The target was a flavin reductase like domain-containing protein from Alphaproteobacteria.

Its sequence: MSADFSALVDPDLSNAFRQAMRSVASAVYLITARGPEGDVGMTATAACSLSFAPMSVLISVNTSASMPRTLEATGRFVLNVLSQEDEAVASAFGSAAGRDSRFVDGDWYDLDGMPARRSSSSSISCEGGGMMEFGTHRIYAGAVRHVDNRAGLTELLYCNGAFRTLGN

The starting nanobody, numbered sequentially rather than by an antibody scheme: QVQLQESGGGLVQAGGSLRLSCAASGSDLSFYDVDWDRQAPGKQRELVATITSGGRTKYADSVKGRFTISRDNAKNTVYLQMNSLKPEDTAVYYCNAREFRQFNGGPDYWGQGTQVTVSS

This is the structural model for those sequences.
């Protein structure tokens, strides 16, 4: 796909699209991996299940982030479904300002040789199955290799510029 | 994409006040989380204050009670009101806008910075 989508963008269309996406309630994920330059992670809302044949997930990652380099090197990542306990970590991995606080607390464990968040409601170890590039982003399919689930946690959401949880 | 311009810095005596402005063009800043960071000579850049696109504010402990971050959407501008200034507040102050998280790893946008110097 080689069409140029980046040319002059109508500001009204751009603002309408931002408004639409701001209002969508999305689960908050943390994508983590271990590569040659150490552990990496990024907060994400553009991730979902892909299929059961094979069991797989889909993630979307900006090419300017450090995650694509690690994925190209290893082909492996963990998808952490964050919980109500994880707002601070979601912030730390969601902005440059939080970078010095990453991976420093004790709520990390090793899942298939990669960091995984102990307080997440689920951690899903994945091996790369395919990649597509579109505009500023790469979309990765990941075949599921291992799943840790935890009961008793409420998933973290993001909408309207704020972290939220289901319920009240 | 958004372009940011800081203003309002300068020289002020200890105990004084300044208001910094971060004016945006090219996009509506209300869709962004906005930080004020500062960097003093020989020190690492530190987060000073945040206002999220949803309106929540957070402050570094060193400025809590003295600084207030606010947003004026009609002027597409975020402000940092700095009161009871101390010599240790001397730094270059930067504003930073972060794309909302629905776009996974969107870029940060930075202004050029404005110098604040607090004399004793």
């Amino acid at each position: 796909m080689s069409a140029d989508f980046s040319a002059l963008v109508d500001p009204d269309l751009s603002n309408a699209f931002r408004q639409a996406m701001r209002s969508v309630a999305s689960a908050v994920y943390l994508i983590t991996a271990r590569g040659p330059e150490g552990d990496v992670g990024m907060t994400a809302t553009a991730a979902c299940s892909l299929s059961f044949a094979p069991m797989s997930v889909l993630i979307s990652v900006n090419t300017s982030a450090s995650m694509p380099r690690t994925l190209e090197a290893t082909g492996r990542f963990v998808l952490n479904v964050l919980s109500q306990e994880d707002e601070a970590v979601a912030s730390a991995f969601g902005s440059a300002a939080g970078r010095d606080s990453r991976f420093v607390d004790g709520d990390w464990y090793d899942l298939d040789g990669m960091p995984a968040r102990r307080s997440s409601s689920s951690s899903i170890s994945c091996e790369g199955g395919g990649m597509m590039e579109f505009g500023t982003h790469r979309i990765y399919a990941g075949a599921v290799r291992h799943v840790d689930n935890r009961a008793g946690l409420t998933e973290l959401l993001y909408c309207n510029g704020a972290f939220r949880t289901l319920g009240n | 994409q958004v372009q940011l311009q800081e203003s309002g810095g300068g020289l002020v005596q200890a105990g004084g006040s300044l208001r910094l402005s971060c004016a945006a063009s090219g996009s509506d800043l209300s869709f962004y989380d906005v930080d004020w960071d500062r960097q003093a000579p020989g020190k690492q850049r530190e987060l000073v204050a945040t206002i999220t696109s949803g309106g929540r504010t957070k402050y570094a402990d060193s400025v809590k009670g003295r600084f207030t971050i606010s947003r004026d959407n009609a002027k597409n501008t975020v402000y940092l009101q700095m009161n009871s200034l101390k010599p240790e507040d001397t730094a270059v102050y930067y504003c930073n806008a972060r794309e909302f998280r629905q776009f996974n790893g969107g870029p940060d946008y930075w202004g050029q910075g404005t110098q604040v110097t607090v004399s004793s």

All structures and binding outcomes described here were predicted by computer, not measured.

The first trial made the swaps S30N+R101I, and predicted affinity increased. In the binder's CDR3, R101 had rested against the target's Y158 and F163, with a backbone hydrogen bond to T45. Isoleucine kept all that and added packing against target V28, T43 and T45, suggesting that this largely nonpolar patch suited a branched hydrophobic side chain. Binder position 30 only grazed target R22 before and after. The pair became the working design.

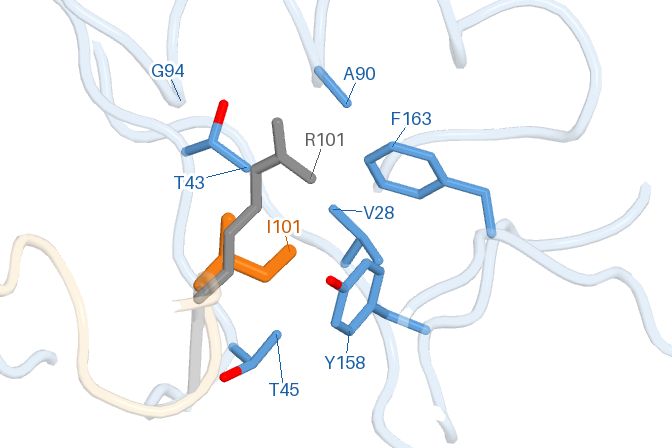
R101I beside target V28, T43, T45, Y158 and F163, with the old side chain gray, the new one orange and target residues blue. The close-ups each come from a single predicted structure, whose polar contacts are dashed; a bond that most other predictions lack is treated as absent in the text.

Next came Y32I+G54L+F100V+F103H, predicted to be severely damaging. The variant could not be placed reliably on the target. In the working design, Y32 hydrogen-bonded to target R18, G54 paired backbones with target G161, and both phenylalanines made packing contacts, F103 with target F17, R18 and M21. Disturbing any of these could have mattered.

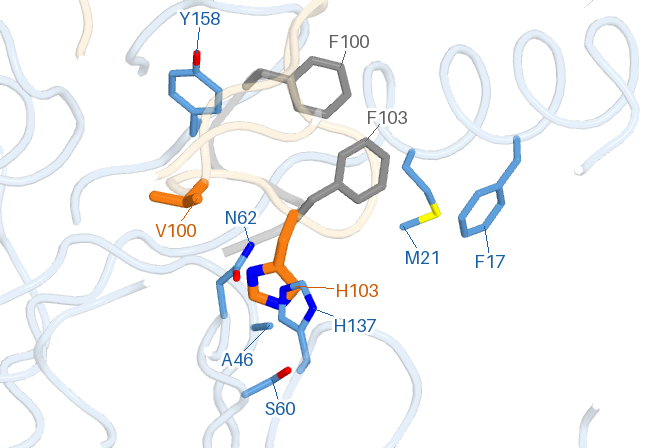
F103H and F100V, with target F17, M21, H137 and Y158.

With D28I+T57I+N104G+P107E, predicted affinity rose. Binder N104 had hydrogen-bonded to the backbone of target T45, A46 and S60; glycine gave up those bonds and paired backbones with target N62. The binder's new E107 also hydrogen-bonded to N62, its I28 packed against target N15, and its position 57 made no lasting contact. Added contacts or a more flexible loop may have outweighed the lost bonds. All four swaps were kept.

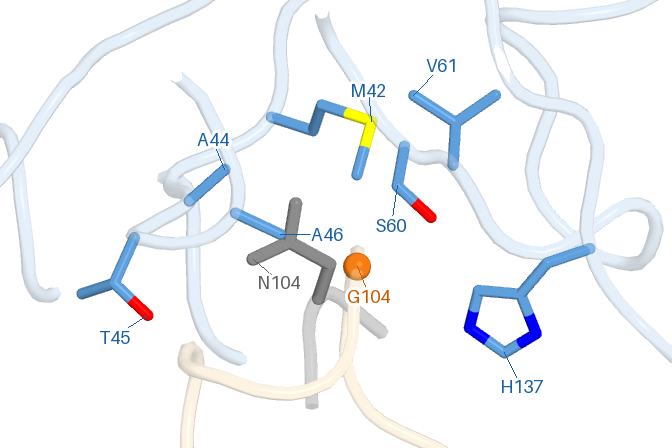
N104G among target A44, T45, A46, S60 and H137.

Trial four, F31L+R98A, sharply decreased predicted affinity. In CDR1, F31 had lain across the target's helical residues N15, R18, Q19 and R22, whereas leucine reached only R18. Alanine at binder position 98 lost a faint contact with target G94 and S95. Poorer coverage of the helix was a plausible cause, though this trial could not separate the swaps.

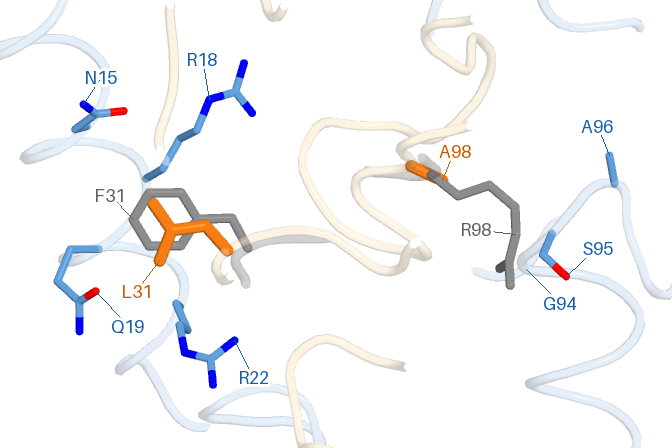
F31L and R98A, with target N15, R18, Q19, R22, G94 and S95.

The combination F31H+G54D+K58R+F100W was predicted to be highly damaging. No trustworthy bound arrangement emerged, leaving only the old contacts as clues. The swaps put a more polar ring where binder F31 had covered the helix, enlarged the ring beside target Y158, and replaced the glycine bonded to target G161.

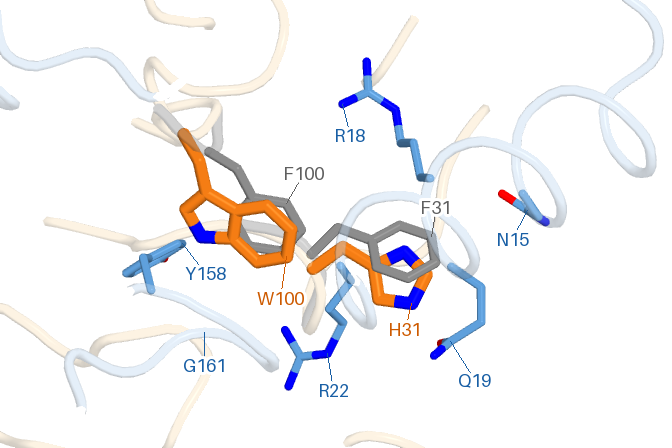
F31H and F100W laid onto the earlier design's pose, near target N15, R18, R22 and Y158.

Trial six tested R56F+I101S, and predicted affinity fell. In CDR2, R56 had formed a salt bridge with target E87, which phenylalanine could not replace. Serine at binder position 101 hydrogen-bonded to the backbone of target T43 but no longer packed against V28, T45 or Y158. The new polar bond apparently did not repay the lost charge pair and nonpolar contact.

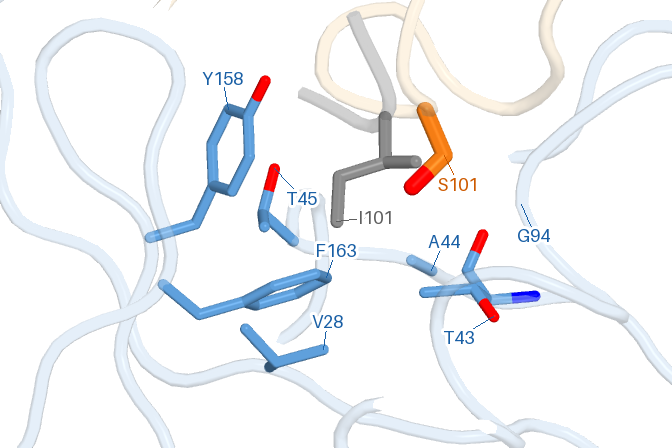
I101S with target V28, T43, T45 and Y158.

The single swap R98H was predicted to be advantageous. Histidine, like arginine, only brushed target G94 and S95, though it also reached A96. The larger changes were nearby: binder F100 moved from target Y158 onto S95 and A96, binder I101 traded target V28 for G94, and binder E99 lost its salt bridge to target R18. The benefit may therefore have been indirect, with the shorter side chain letting CDR3 resettle. H98 joined the working design.

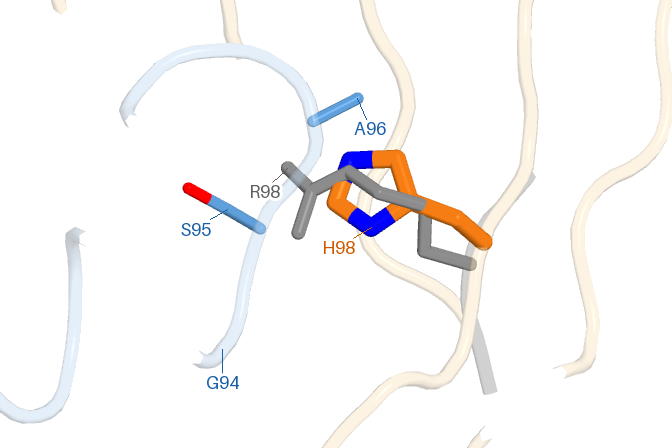
R98H beside target G94, S95 and A96.

After G105M+E107I, predicted affinity decreased steeply. Binder G105 had made a backbone hydrogen bond to target N62, and binder E107 by now formed a salt bridge with target R18. Methionine instead packed against target M42, T43 and G94, while isoleucine made only glancing contacts. Binder F100 also left target S95 and A96. The added hydrophobic bulk seemed a poor exchange for the loop's polar anchors.

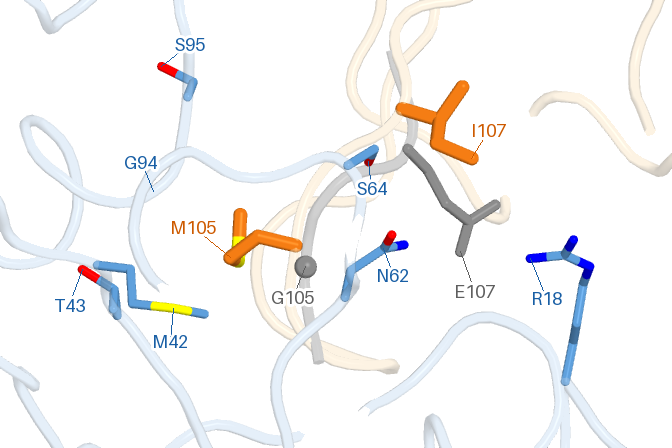
G105M and E107I, with target R18, M42, T43, N62 and G94.

Trial nine took F31L alone, and it was predicted to be damaging. Leucine held on to target R18 and R22 but lost N15 and Q19. New hydrogen bonds from binder S27 and I28 to target N15 did not compensate. Here the cost belonged to one swap, probably because a broad, flat ring covered the helix better than leucine could.

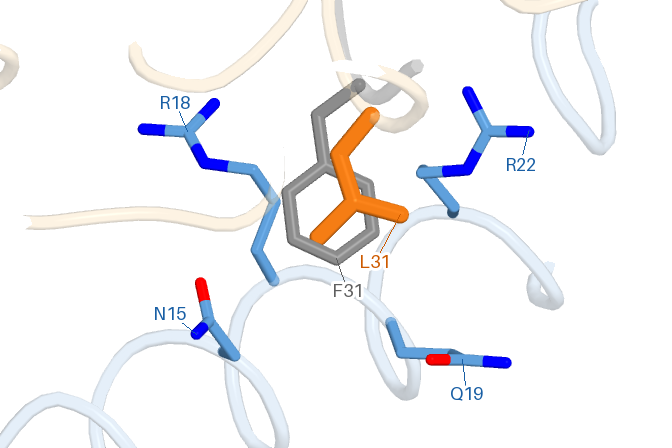
F31L against target N15, R18, Q19 and R22.

Y32D+I101L+G105Q+G106L brought a large decrease in predicted affinity. The modelled complex was too uncertain to show new contacts. Binder Y32 had engaged target R18, and the two glycines had bonded through their backbones to target N62 and S64. Side chains there may have crowded the loop, but no single swap could be blamed.

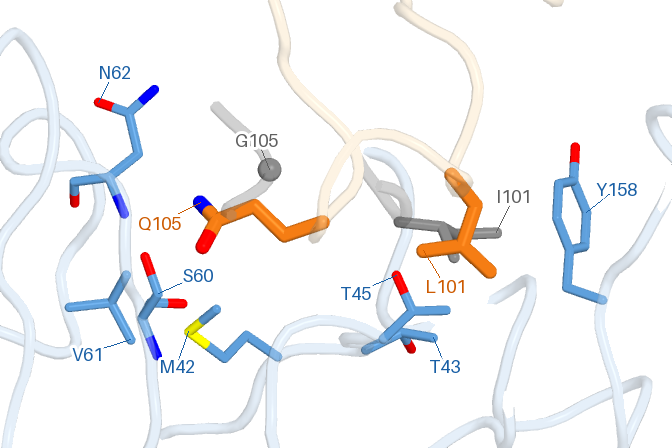
I101L and G105Q, with target M42, T43, T45, N62 and Y158.

The pair Y32H+G104S was predicted to be very damaging. This variant also lacked a dependable placement. Histidine may have failed to reproduce the tyrosine's hydrogen bond and packing with target R18, or serine may have disturbed the backbone pairing with target N62.

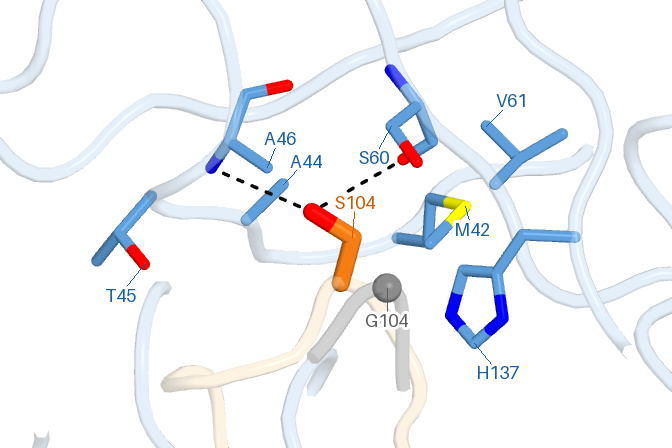
G104S among target A44, T45, A46, S60 and H137.

Trial twelve combined I28D+F31L+I101P+Q102L, and predicted affinity dropped markedly. Binder D28 gained hydrogen bonds to target N15, and binder L102 packed against target M21, R22 and Y158. However, the leucine at 31 lost target Q19 and R22, the proline lost target T43, G94 and F163, and binder G54 lost its bond to target G161. F31L, already unfavorable alone, likely explained part of the drop.

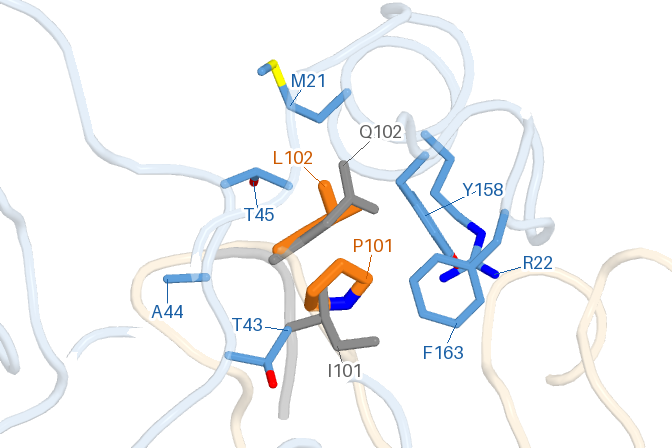
I101P and Q102L, with target M21, R22, T45, Y158 and F163.

With G104N+G106D, predicted affinity decreased. The restored asparagine again bonded to the backbone of target T45, A46 and S60, while aspartate bonded to target N62 in place of glycine's link to S64. Meanwhile, binder I101 lost its backbone bond to target T45 and its contact with G94, and binder Q102 came off target Y158. Local gains apparently came at their neighbors' expense.

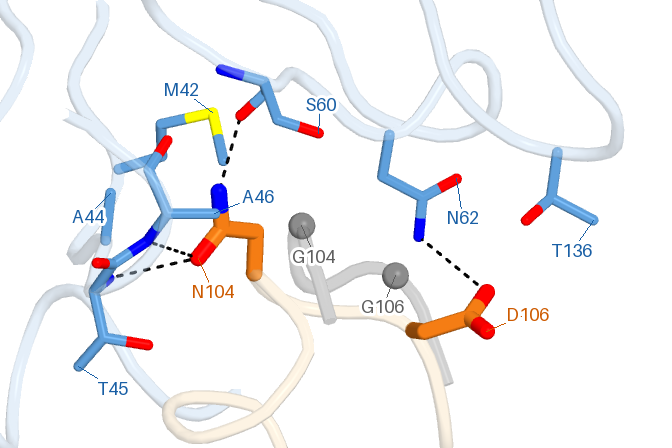
G104N and G106D, with target T45, A46, S60 and N62.

R56S+I101P was predicted to be damaging. Serine removed the salt bridge to target E87, and proline packed only against target T43 and A44, leaving Y158 and F163. As in trial six, both positions changed together, so their shares of the loss remained unknown.

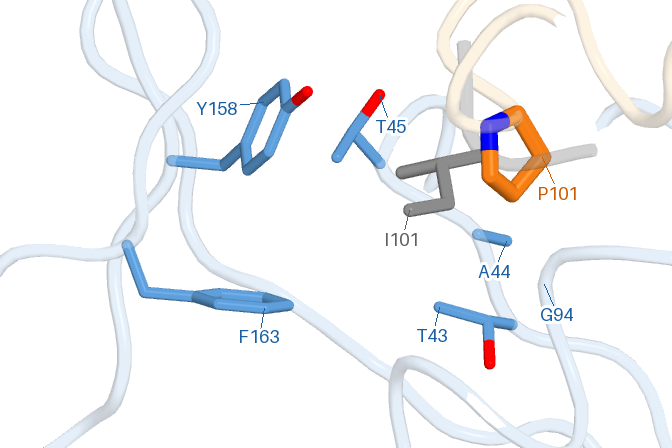
I101P with target T43, A44, Y158 and F163.

Trial fifteen introduced S53Y+I101H, and predicted affinity fell a long way. No convincing bound structure was obtained. The binder's small S53 had held target R22 through both backbone and side-chain hydrogen bonds, which a bulky tyrosine might have disrupted. Histidine might also have been too polar for the patch around target Y158 and F163.

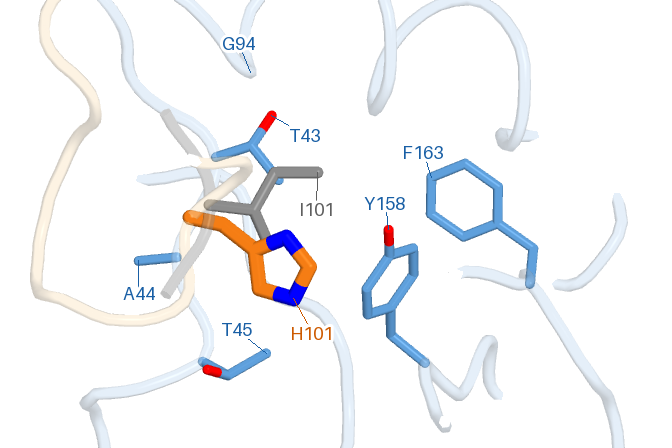
I101H with target T43, T45, Y158 and F163.

The swaps Q102L+D108E were predicted to be advantageous. Leucine gave up glutamine's hydrogen bond to the backbone of target M21, but kept Y158 and added T45. Binder D108 had made no stable contact, whereas glutamate, one carbon longer, formed a salt bridge with target R99. Binder H98 also settled against target A96, although binder I101 lost its backbone bond to target T45. Either swap could have supplied the gain, and both were kept.

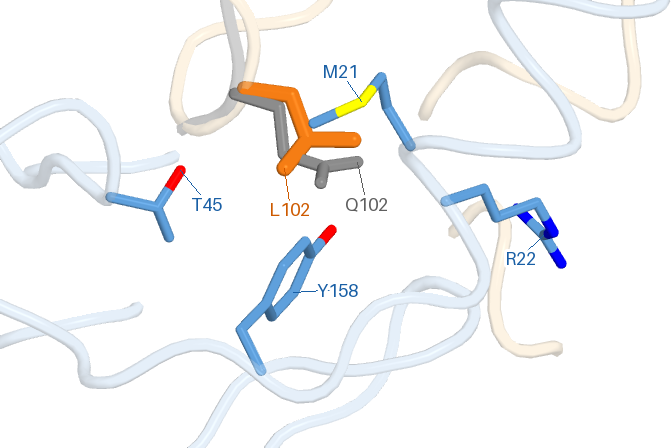
Q102L with target M21, R22, T45 and Y158.

That working design was the best overall. It carried D28I+S30N+T57I+R98H+R101I+Q102L+N104G+P107E+D108E, with a confidently modelled interface and a predicted affinity far above that of the start.

Its sequence: QVQLQESGGGLVQAGGSLRLSCAASGSILNFYDVDWDRQAPGKQRELVATITSGGRIKYADSVKGRFTISRDNAKNTVYLQMNSLKPEDTAVYYCNAHEFILFGGGEEYWGQGTQVTVSS

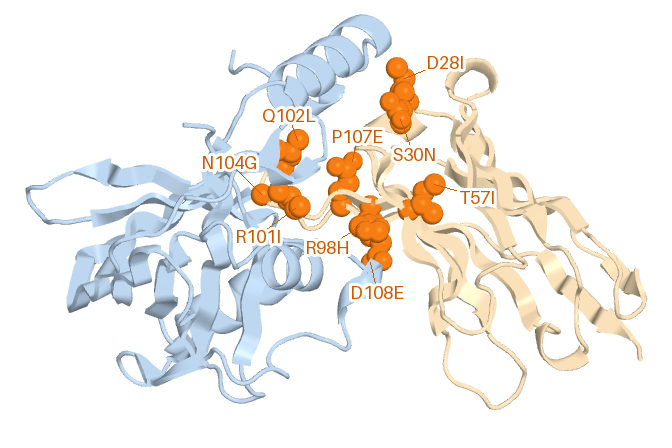
The whole final complex, with the target pale blue, the binder pale orange and side chains that differ from the start as orange spheres.

The predictions favored a binder that covered the target's N15 to R22 helix with aromatic side chains at positions 31, 32 and 103. In CDR2, they favored keeping a small hydrogen-bonding S53, a glycine at 54 and a positive R56 opposite target E87. In CDR3, they favored histidine over arginine at 98, F100 against target S95 and A96, and aliphatic I101 and L102 around target Y158. Glycines at binder positions 104 to 106 offered their backbones to target N62 and S64, and glutamates at 107 and 108 paired with target R18 and R99.

Only H98 and F31 were supported by single swaps; the other preferences were inferred from combinations. With that caution, the predictions argued against replacing the binder's ring at 31 with leucine, putting a polar residue or proline at 101, adding side chains to the glycine stretch, or removing the charges at 56 and 107.